Designing a minibinder against a Clostridium protein arginine phosphatase

The problem at this site is to cover greasy side chains while satisfying the polar groups scattered among them. Much of the surface is loop, where backbone atoms can be available for hydrogen bonding, and burying them without a partner is costly. The target is a low molecular weight protein arginine phosphatase from Clostridium, and the binder is a helical protein of 74 residues. All structures and effects described here are model predictions, and none has been checked by experiment.

Target sequence: MKILFVCTGNTCRSCMAEAIFNSMSNRGRITAQSAGILVTSHNKTSKNASLVIKENLNTDISDRLAVQLMPEMIRQADYIFTMTAGLKNSVSSNFPEYKNKIFSLPEFVGESDDVIDPMGGDITVYRKTFAQLKVYIIFLITRLKEDRGIY

Starting binder: MSKKEKRFEEIVEEFKEHVERLREQGNKDVEYYAFIAKEYLEQFDEFLKENGLEDEDDEELKEEFLKKVREKYS

Backbone model:
């Protein structure tokens, strides 16, 4: 099973989501990747995102390059989780044949609030985003166990 | 040139550079380029809103840009 987390830049939210999800996956049966819609050249994980991931997961992704969302990634994924409802609408409208596997992460787990965009904020905002994502990803894993019996 | 016009030119230039990178990675899908252009136009809309520059002609400008993208890369 392949899960794809999507945000705009893939330097903050979706790379945190990828890191959190993979930290909870024990067997590698389910793998998570992440990508951005508008990745600029040579972007790495934001400083504050990498610090928050290191302090919570003891993992260093400071040298990870942002990944441009490509159509084949959408085709190959079993689930696509966007960080916001707006991003879900954009991706679904441009890939209507895949709409049944494209969700906003909050929507899929029964929550209403989009994932906080920490861009332009200090590390305390990044910690809030991380905490929000951790909760949503725990709910995601619980739902995947119930629906698929894989966990 | 106006603040709006300058920002739009920046958007167009960023889009062109982005398409060059997509083509270098083997993507030649014109409709995917239109999708990327729409996302850049969302950034333009946020700029207009933040600066009180929204205008009834903005939709025509954006539609013309998307048309040119499809014509250039088809």

The binder's first helix faces the target's loop from Leu38 to Ser41, along with Gln68 and Met70. Its second helix runs past the target's Ile37, Leu38, Pro71 and the stretch from Ser90 to Phe95. Each mutant is made from the best design so far and compared with it, beginning with the starting binder.

Mutant 1. Aspartate goes in place of Tyr40 and methionine in place of Gln43. Both original residues sit on the binder's second helix and lie against target Leu38. The mutant is predicted to bind much more weakly. The model cannot place it reliably, so there are no new contacts to read. A short, charged aspartate is probably a poor cover for leucine, though methionine may share the blame.

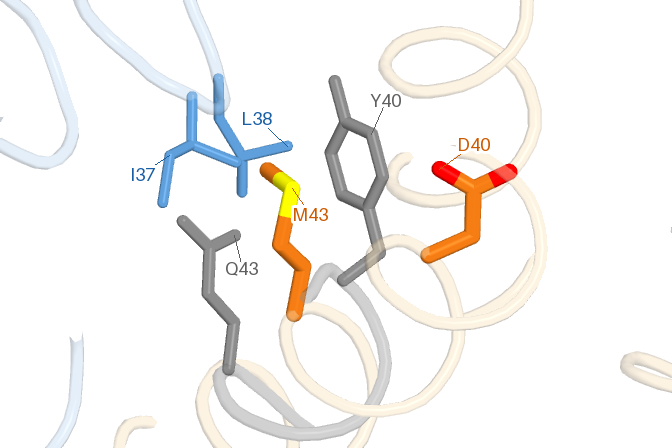
Aspartate in place of Tyr40 and methionine in place of Gln43, overlaid on the earlier pose near target Ile37 and Leu38, with old side chains gray, new ones orange and target residues blue. These views use one predicted model apiece and draw its polar contacts as dashes; a bond that most other predictions lack is treated as absent in the text.

Mutant 2. This has leucine in place of His18, glutamate in place of Gln25 and tryptophan in place of Tyr32. On the first helix, His18 touches target Leu38 and hydrogen bonds to Gln68, while Gln25 grazes Gln68 and Met70. On the second, Tyr32 hydrogen bonds to the backbone of target Leu69 and rests on Pro71 and Phe95. By the model, binding is far less likely, and no dependable pose emerges. One possible reason is that tryptophan cannot put a donor where tyrosine holds its hydroxyl.

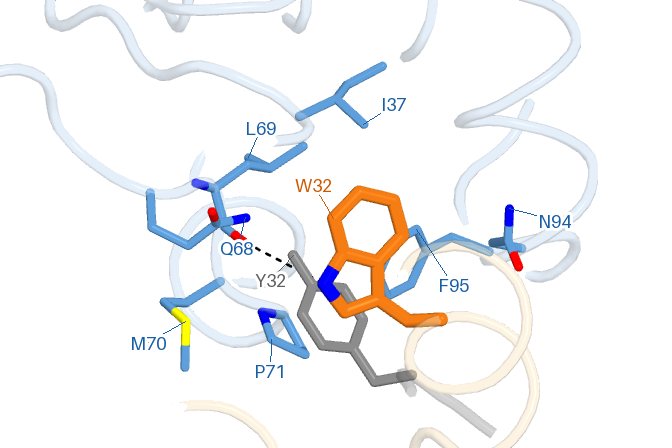
Tryptophan in place of Tyr32, with target Leu69, Pro71 and Phe95.

Mutant 3. The changes are glutamate in place of Arg21 and phenylalanine in place of both Leu22 and Tyr32. Arg21 bonds to the backbone of target Val39 and touches Thr40 and Ser41, Leu22 sits against Gln68 and Met70, and Tyr32 bonds to Leu69. Predicted binding is much weaker, with no settled position. Phenylalanine at 32 keeps the ring but lacks the hydroxyl, which may matter, although the charge reversal at 21 and added bulk at 22 are also candidates.

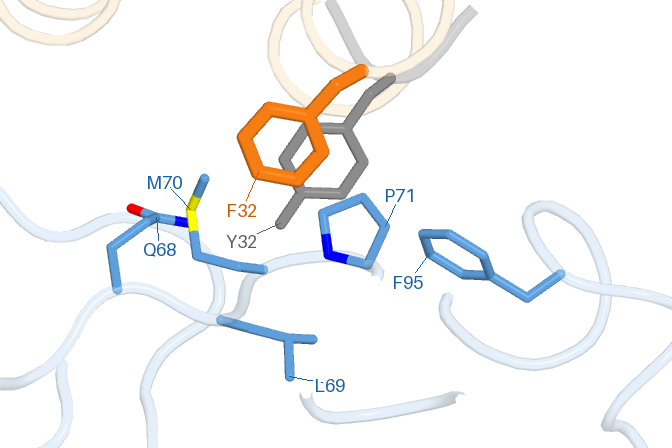
Phenylalanine in place of Tyr32, beside target Leu69, Pro71 and Phe95.

Mutant 4. Here we have leucine in place of Glu10, valine in place of Leu22 and phenylalanine in place of Tyr32. Glu10 has no lasting target contact, while Leu22 and Tyr32 cover the target's Gln68 to Pro71 segment. The model rates this mutant far less likely to bind and leaves its placement uncertain. I suspect the interface changes, since valine has less reach than leucine and phenylalanine cannot make the backbone bond.

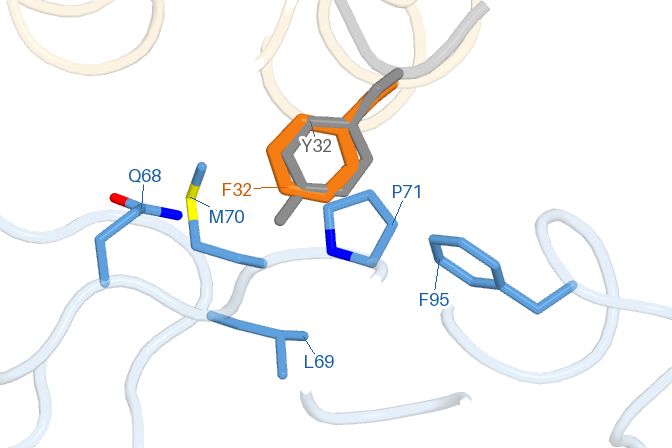
Phenylalanine in place of Tyr32, facing the target's Gln68 to Pro71 segment and Phe95.

Mutant 5. Tyrosine goes in place of Leu22 and asparagine in place of Gln25. Both originals face target Gln68 and Met70, the leucine closely and the glutamine only lightly. This pair is predicted to bind far more weakly, without a reliable pose. Because Gln25 contributes little contact, the likelier problem is fitting a rigid ring into leucine's space.

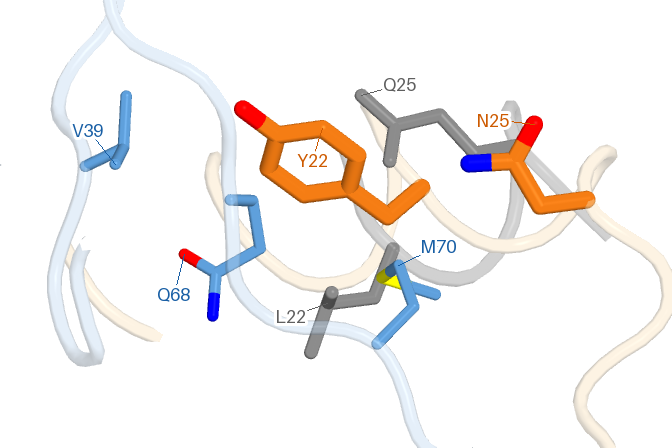
Tyrosine in place of Leu22 and asparagine in place of Gln25, near target Val39, Gln68 and Met70.

Mutant 6. This puts aspartate in place of Glu39 and glutamate in place of Tyr40. Glu39, on the second helix, lies along target Ile37 and Leu38 and hydrogen bonds to Ser90, while Tyr40 covers Leu38. Binding becomes much less likely by the model, which finds no convincing arrangement. Aspartate may be too short to reach Ser90, and glutamate at 40 would bring charge against a hydrophobic side chain.

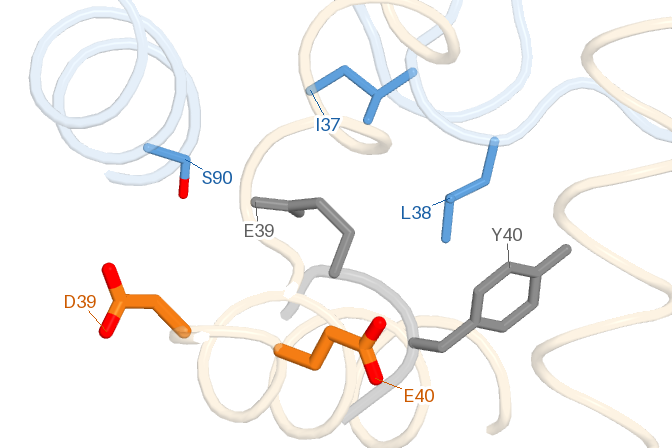
Aspartate in place of Glu39 and glutamate in place of Tyr40, overlaid on the earlier pose with target Ile37, Leu38 and Ser90.

Mutant 7. Phenylalanine goes in place of both His18 and Glu39, with leucine in place of Ile36 on the second helix. All three originals touch target Leu38, and His18 and Glu39 also bond to Gln68 and Ser90, respectively. The prediction is much weaker binding, with no trustworthy pose. The rings may crowd the loop or cover polar groups that they cannot satisfy.

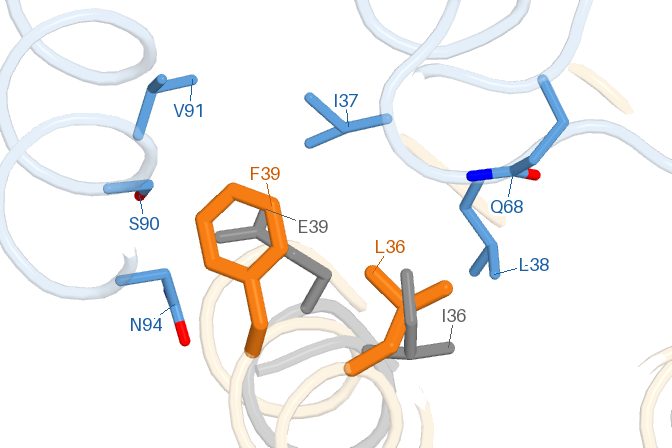
Phenylalanine in place of Glu39 and leucine in place of Ile36, with target Ile37, Leu38 and Ser90.

Mutant 8. The changes are phenylalanine in place of Tyr32, histidine in place of Tyr40 and glycine in place of Gln43. Tyr32 bonds to the target's Leu69 backbone, and the other two lie against Leu38. This mutant is far less likely to bind, by the model, and its position is unresolved. It plausibly suffers at both patches, losing a hydroxyl at one and side-chain coverage at the other.

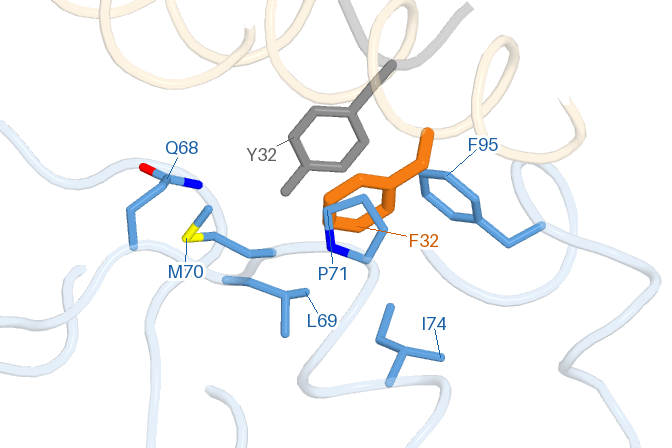
Phenylalanine in place of Tyr32, near target Leu69, Pro71, Ile74 and Phe95.

Mutant 9. This has asparagine in place of Gln25, leucine in place of Tyr32 and arginine in place of Lys38. Gln25 brushes target Gln68 and Met70, the binder's Lys38 brushes Asn94, and Tyr32 engages Leu69, Pro71 and Phe95. It is predicted to bind much more weakly and cannot be placed with confidence. The two peripheral changes are conservative, so losing tyrosine's ring and hydroxyl is the most plausible cause.

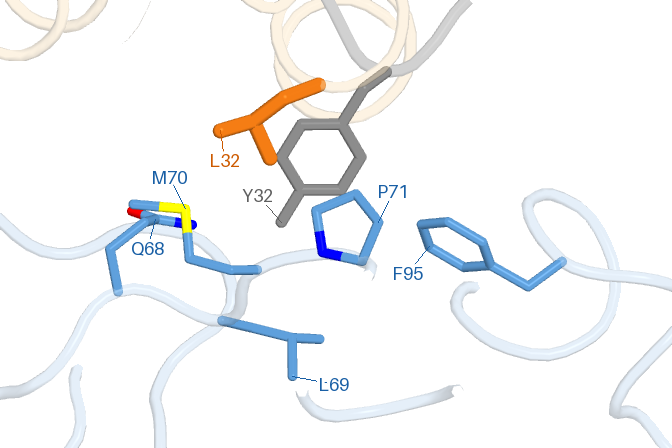
Leucine in place of Tyr32, with target Leu69, Pro71 and Phe95.

Mutant 10. Tryptophan goes in place of Gln25, which skims target Gln68 and Met70, and asparagine in place of Tyr40, which rests on Leu38. The model makes binding far less likely and offers no firm pose. Asparagine is neutral, so the trouble with replacing Tyr40 may be lost surface as well as charge. The bulky tryptophan could also interfere.

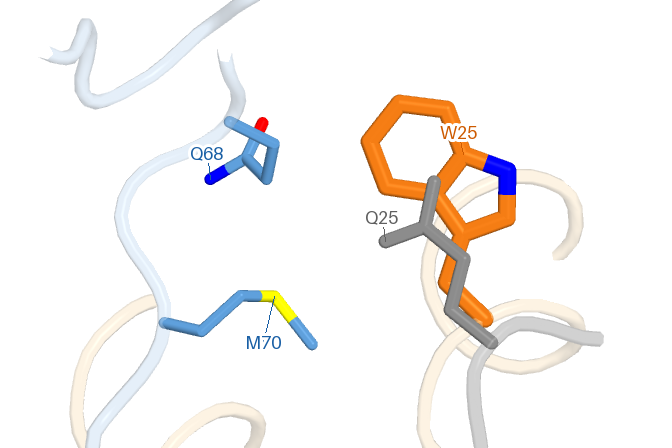
Tryptophan in place of Gln25, overlaid on the earlier pose beside target Gln68 and Met70.

Mutant 11. Here arginine goes in place of Tyr32 and proline in place of Tyr40. The first tyrosine meets target Leu69, Pro71 and Phe95, and the second meets Leu38. Much weaker binding is predicted, with no defined placement. Proline lacks the amide hydrogen that a helix needs and may distort the second helix, while arginine is a flexible, charged substitute for a ring on a hydrophobic patch.

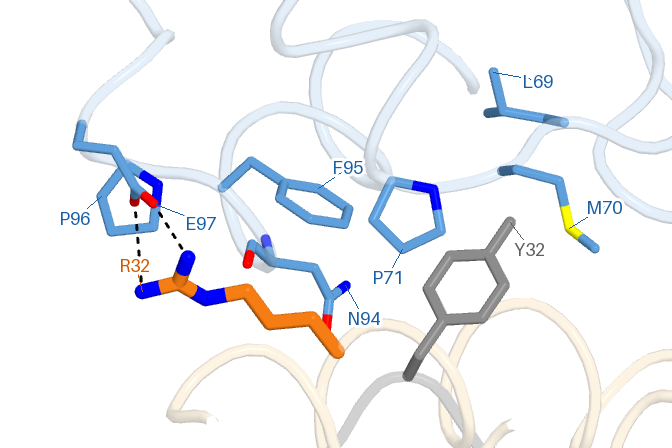
Arginine in place of Tyr32, near target Leu69, Pro71, Asn94 and Phe95.

Mutant 12. Tryptophan goes in place of both Leu22, which touches target Gln68 and Met70, and Tyr32, which touches Leu69, Pro71 and Phe95. By the model, the mutant is much less likely to bind, and no clear pose results. Two large rings aimed at one short segment may simply not fit.

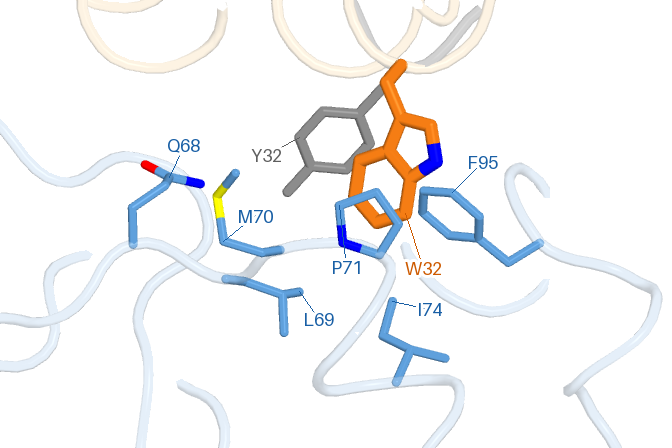
Tryptophan in place of Tyr32, with the target's Gln68 to Pro71 segment, Ile74 and Phe95.

Mutant 13. This has valine in place of Tyr32, the partner of the target's Leu69 backbone, and phenylalanine in place of Ile36, a turn further along and touching Leu38. It is predicted to bind far more weakly, and its orientation is uncertain. Moving the ring along the helix probably leaves a gap by Pro71 and crowds Leu38.

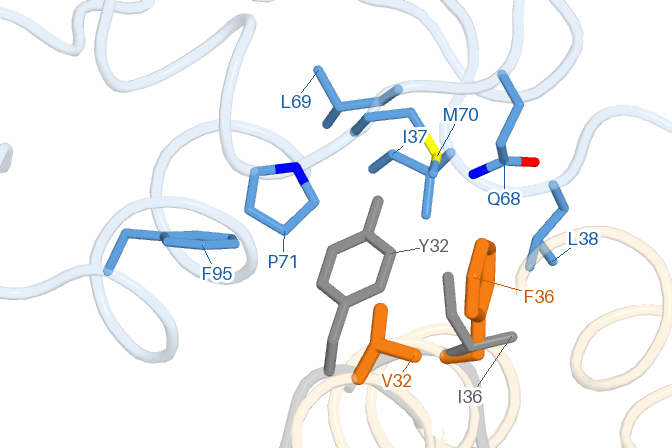
Valine in place of Tyr32 and phenylalanine in place of Ile36, overlaid on the earlier pose with target Leu38, Leu69, Pro71 and Phe95.

Mutant 14. The changes are tyrosine in place of His18, leucine in place of Ile36 and aspartate in place of Glu39. The originals all contact target Leu38, with His18 bonding to Gln68 and Glu39 to Ser90. Predicted binding is again much weaker, with no reliable pose. Tyrosine can hydrogen bond but may be too large here, and the shortened acid at 39 is another suspect.

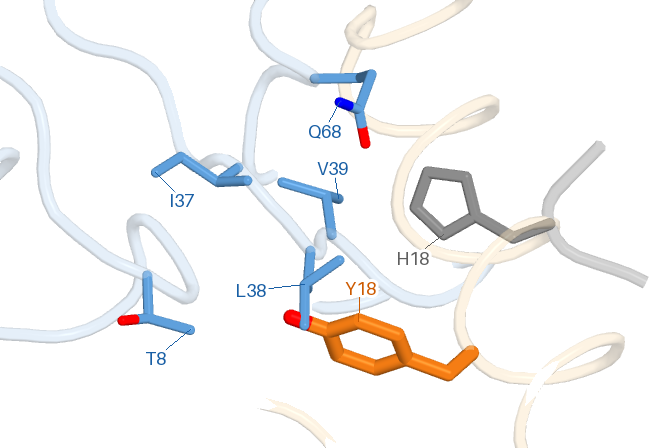
Tyrosine in place of His18, overlaid on the earlier pose near target Leu38, Val39 and Gln68.

Mutant 15. Serine goes in place of both His18 and Arg21. His18 touches target Leu38 and bonds to Gln68, while Arg21 bonds to the Val39 backbone and lies against Thr40 and Ser41. This mutant is predicted to bind more tightly and becomes the best design so far. Ser18 takes over the bond to the Val39 backbone, and Ser21 only grazes Gln68. The binder's Glu14 and Glu17 now rest on Thr40, and Gln25 settles against Met70, while Phe35 loses contact with Val91 and Ile36 with Leu38. Smaller side chains probably let the first helix sit closer to the loop, though neither serine is tested alone.

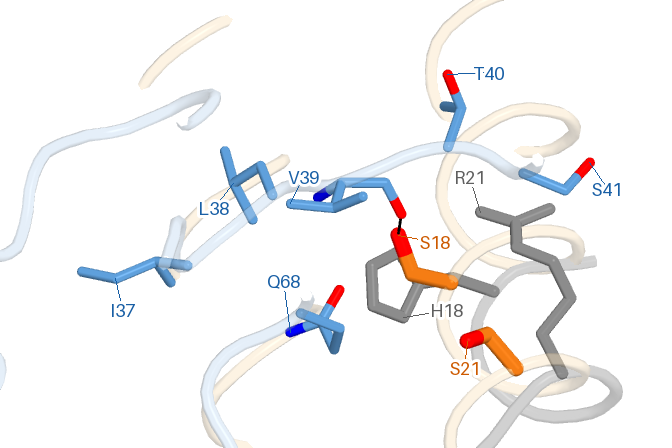
Serine in place of His18 and Arg21, with target Leu38, Val39, Thr40, Ser41 and Gln68.

Mutant 16. On the double-serine design, phenylalanine goes in place of Ser18, which bonds to the target's Val39 backbone, and tyrosine in place of Ile36, which now touches Ile37. The model rates binding far less likely and gives no dependable pose, so neither change is kept. Phenylalanine cannot make serine's bond, and both rings may hold the helices away from the loop.

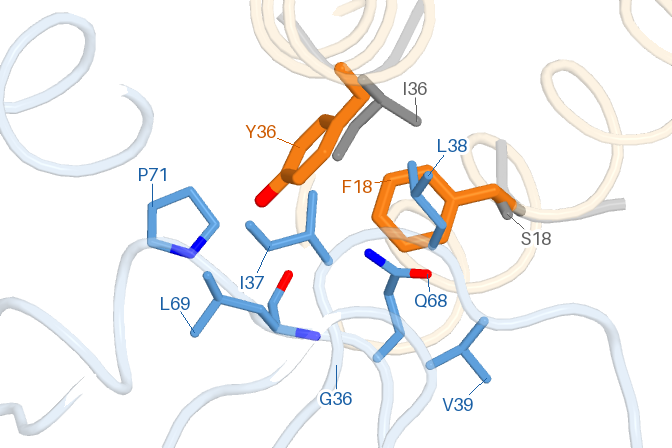
Phenylalanine in place of Ser18 and tyrosine in place of Ile36, overlaid on the earlier pose with target Ile37, Leu38, Val39 and Gln68.

Mutant 17. Also on the double-serine design, this has leucine in place of Glu14, glycine in place of Ser21 and valine in place of Ile36. Glu14 rests on target Thr40, Ser21 grazes Gln68 and Ile36 touches Ile37. The mutant is predicted to bind more tightly, and all three changes are kept. Leu14 only brushes Thr40, Gly21 has no lasting contact, and Val36 lightly touches Ile37 and Leu38. These sparser contacts do not explain the gain, although less bulk at 21 and 36 might ease the fit.

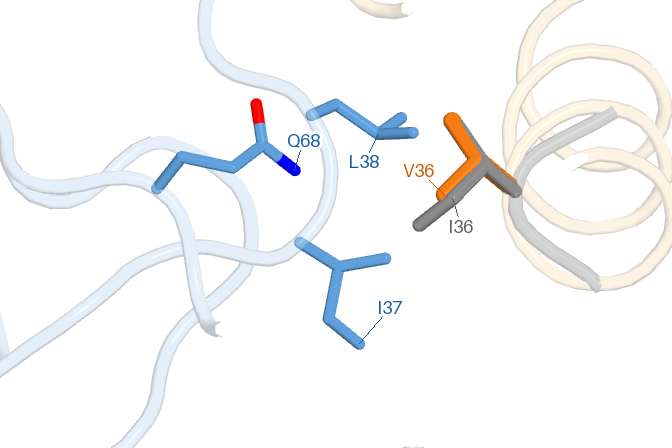
Valine in place of Ile36, beside target Ile37, Leu38 and Gln68.

The best design overall is mutant 17, which differs from the start by Leu14, Ser18, Gly21 and Val36. It is predicted to bind far more tightly than the starting binder, and the model is confident about its interface.

Final binder: MSKKEKRFEEIVELFKESVEGLREQGNKDVEYYAFVAKEYLEQFDEFLKENGLEDEDDEELKEEFLKKVREKYS

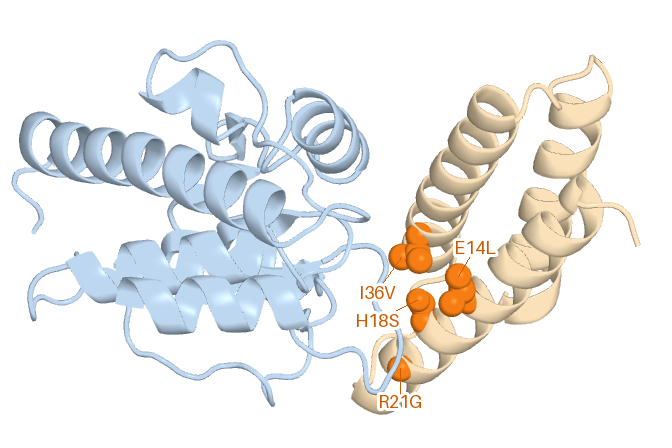
The final complex, with the target pale blue, the binder pale orange and the side chains that differ from the start as orange spheres.

The predictions favor a binder that hydrogen bonds to the backbone of both target loops, with a small serine at 18 for Val39 and a tyrosine at 32 for Leu69, its ring resting on Pro71 and Phe95. On the first helix, they favor Glu17 against Thr40, a medium-sized Leu22 against Gln68 and Met70, and Gln25 against Met70. On the second, aromatic Phe35 covers Ile37, Ser90, Val91 and Asn94, Glu39 is long enough to lie along Ile37 and Leu38 while bonding to Ser90, and Tyr40 and Gln43 cover Leu38. Positions 21 and 36 do well with little bulk.

The predictions disfavor larger or hydrophobic residues at 18, rings at 22 or 36, a shorter or nonpolar residue at 39, and every replacement tried for Tyr32 or Tyr40. Since each mutant carries several changes, these preferences are inferred from combinations, and none is established for a single position.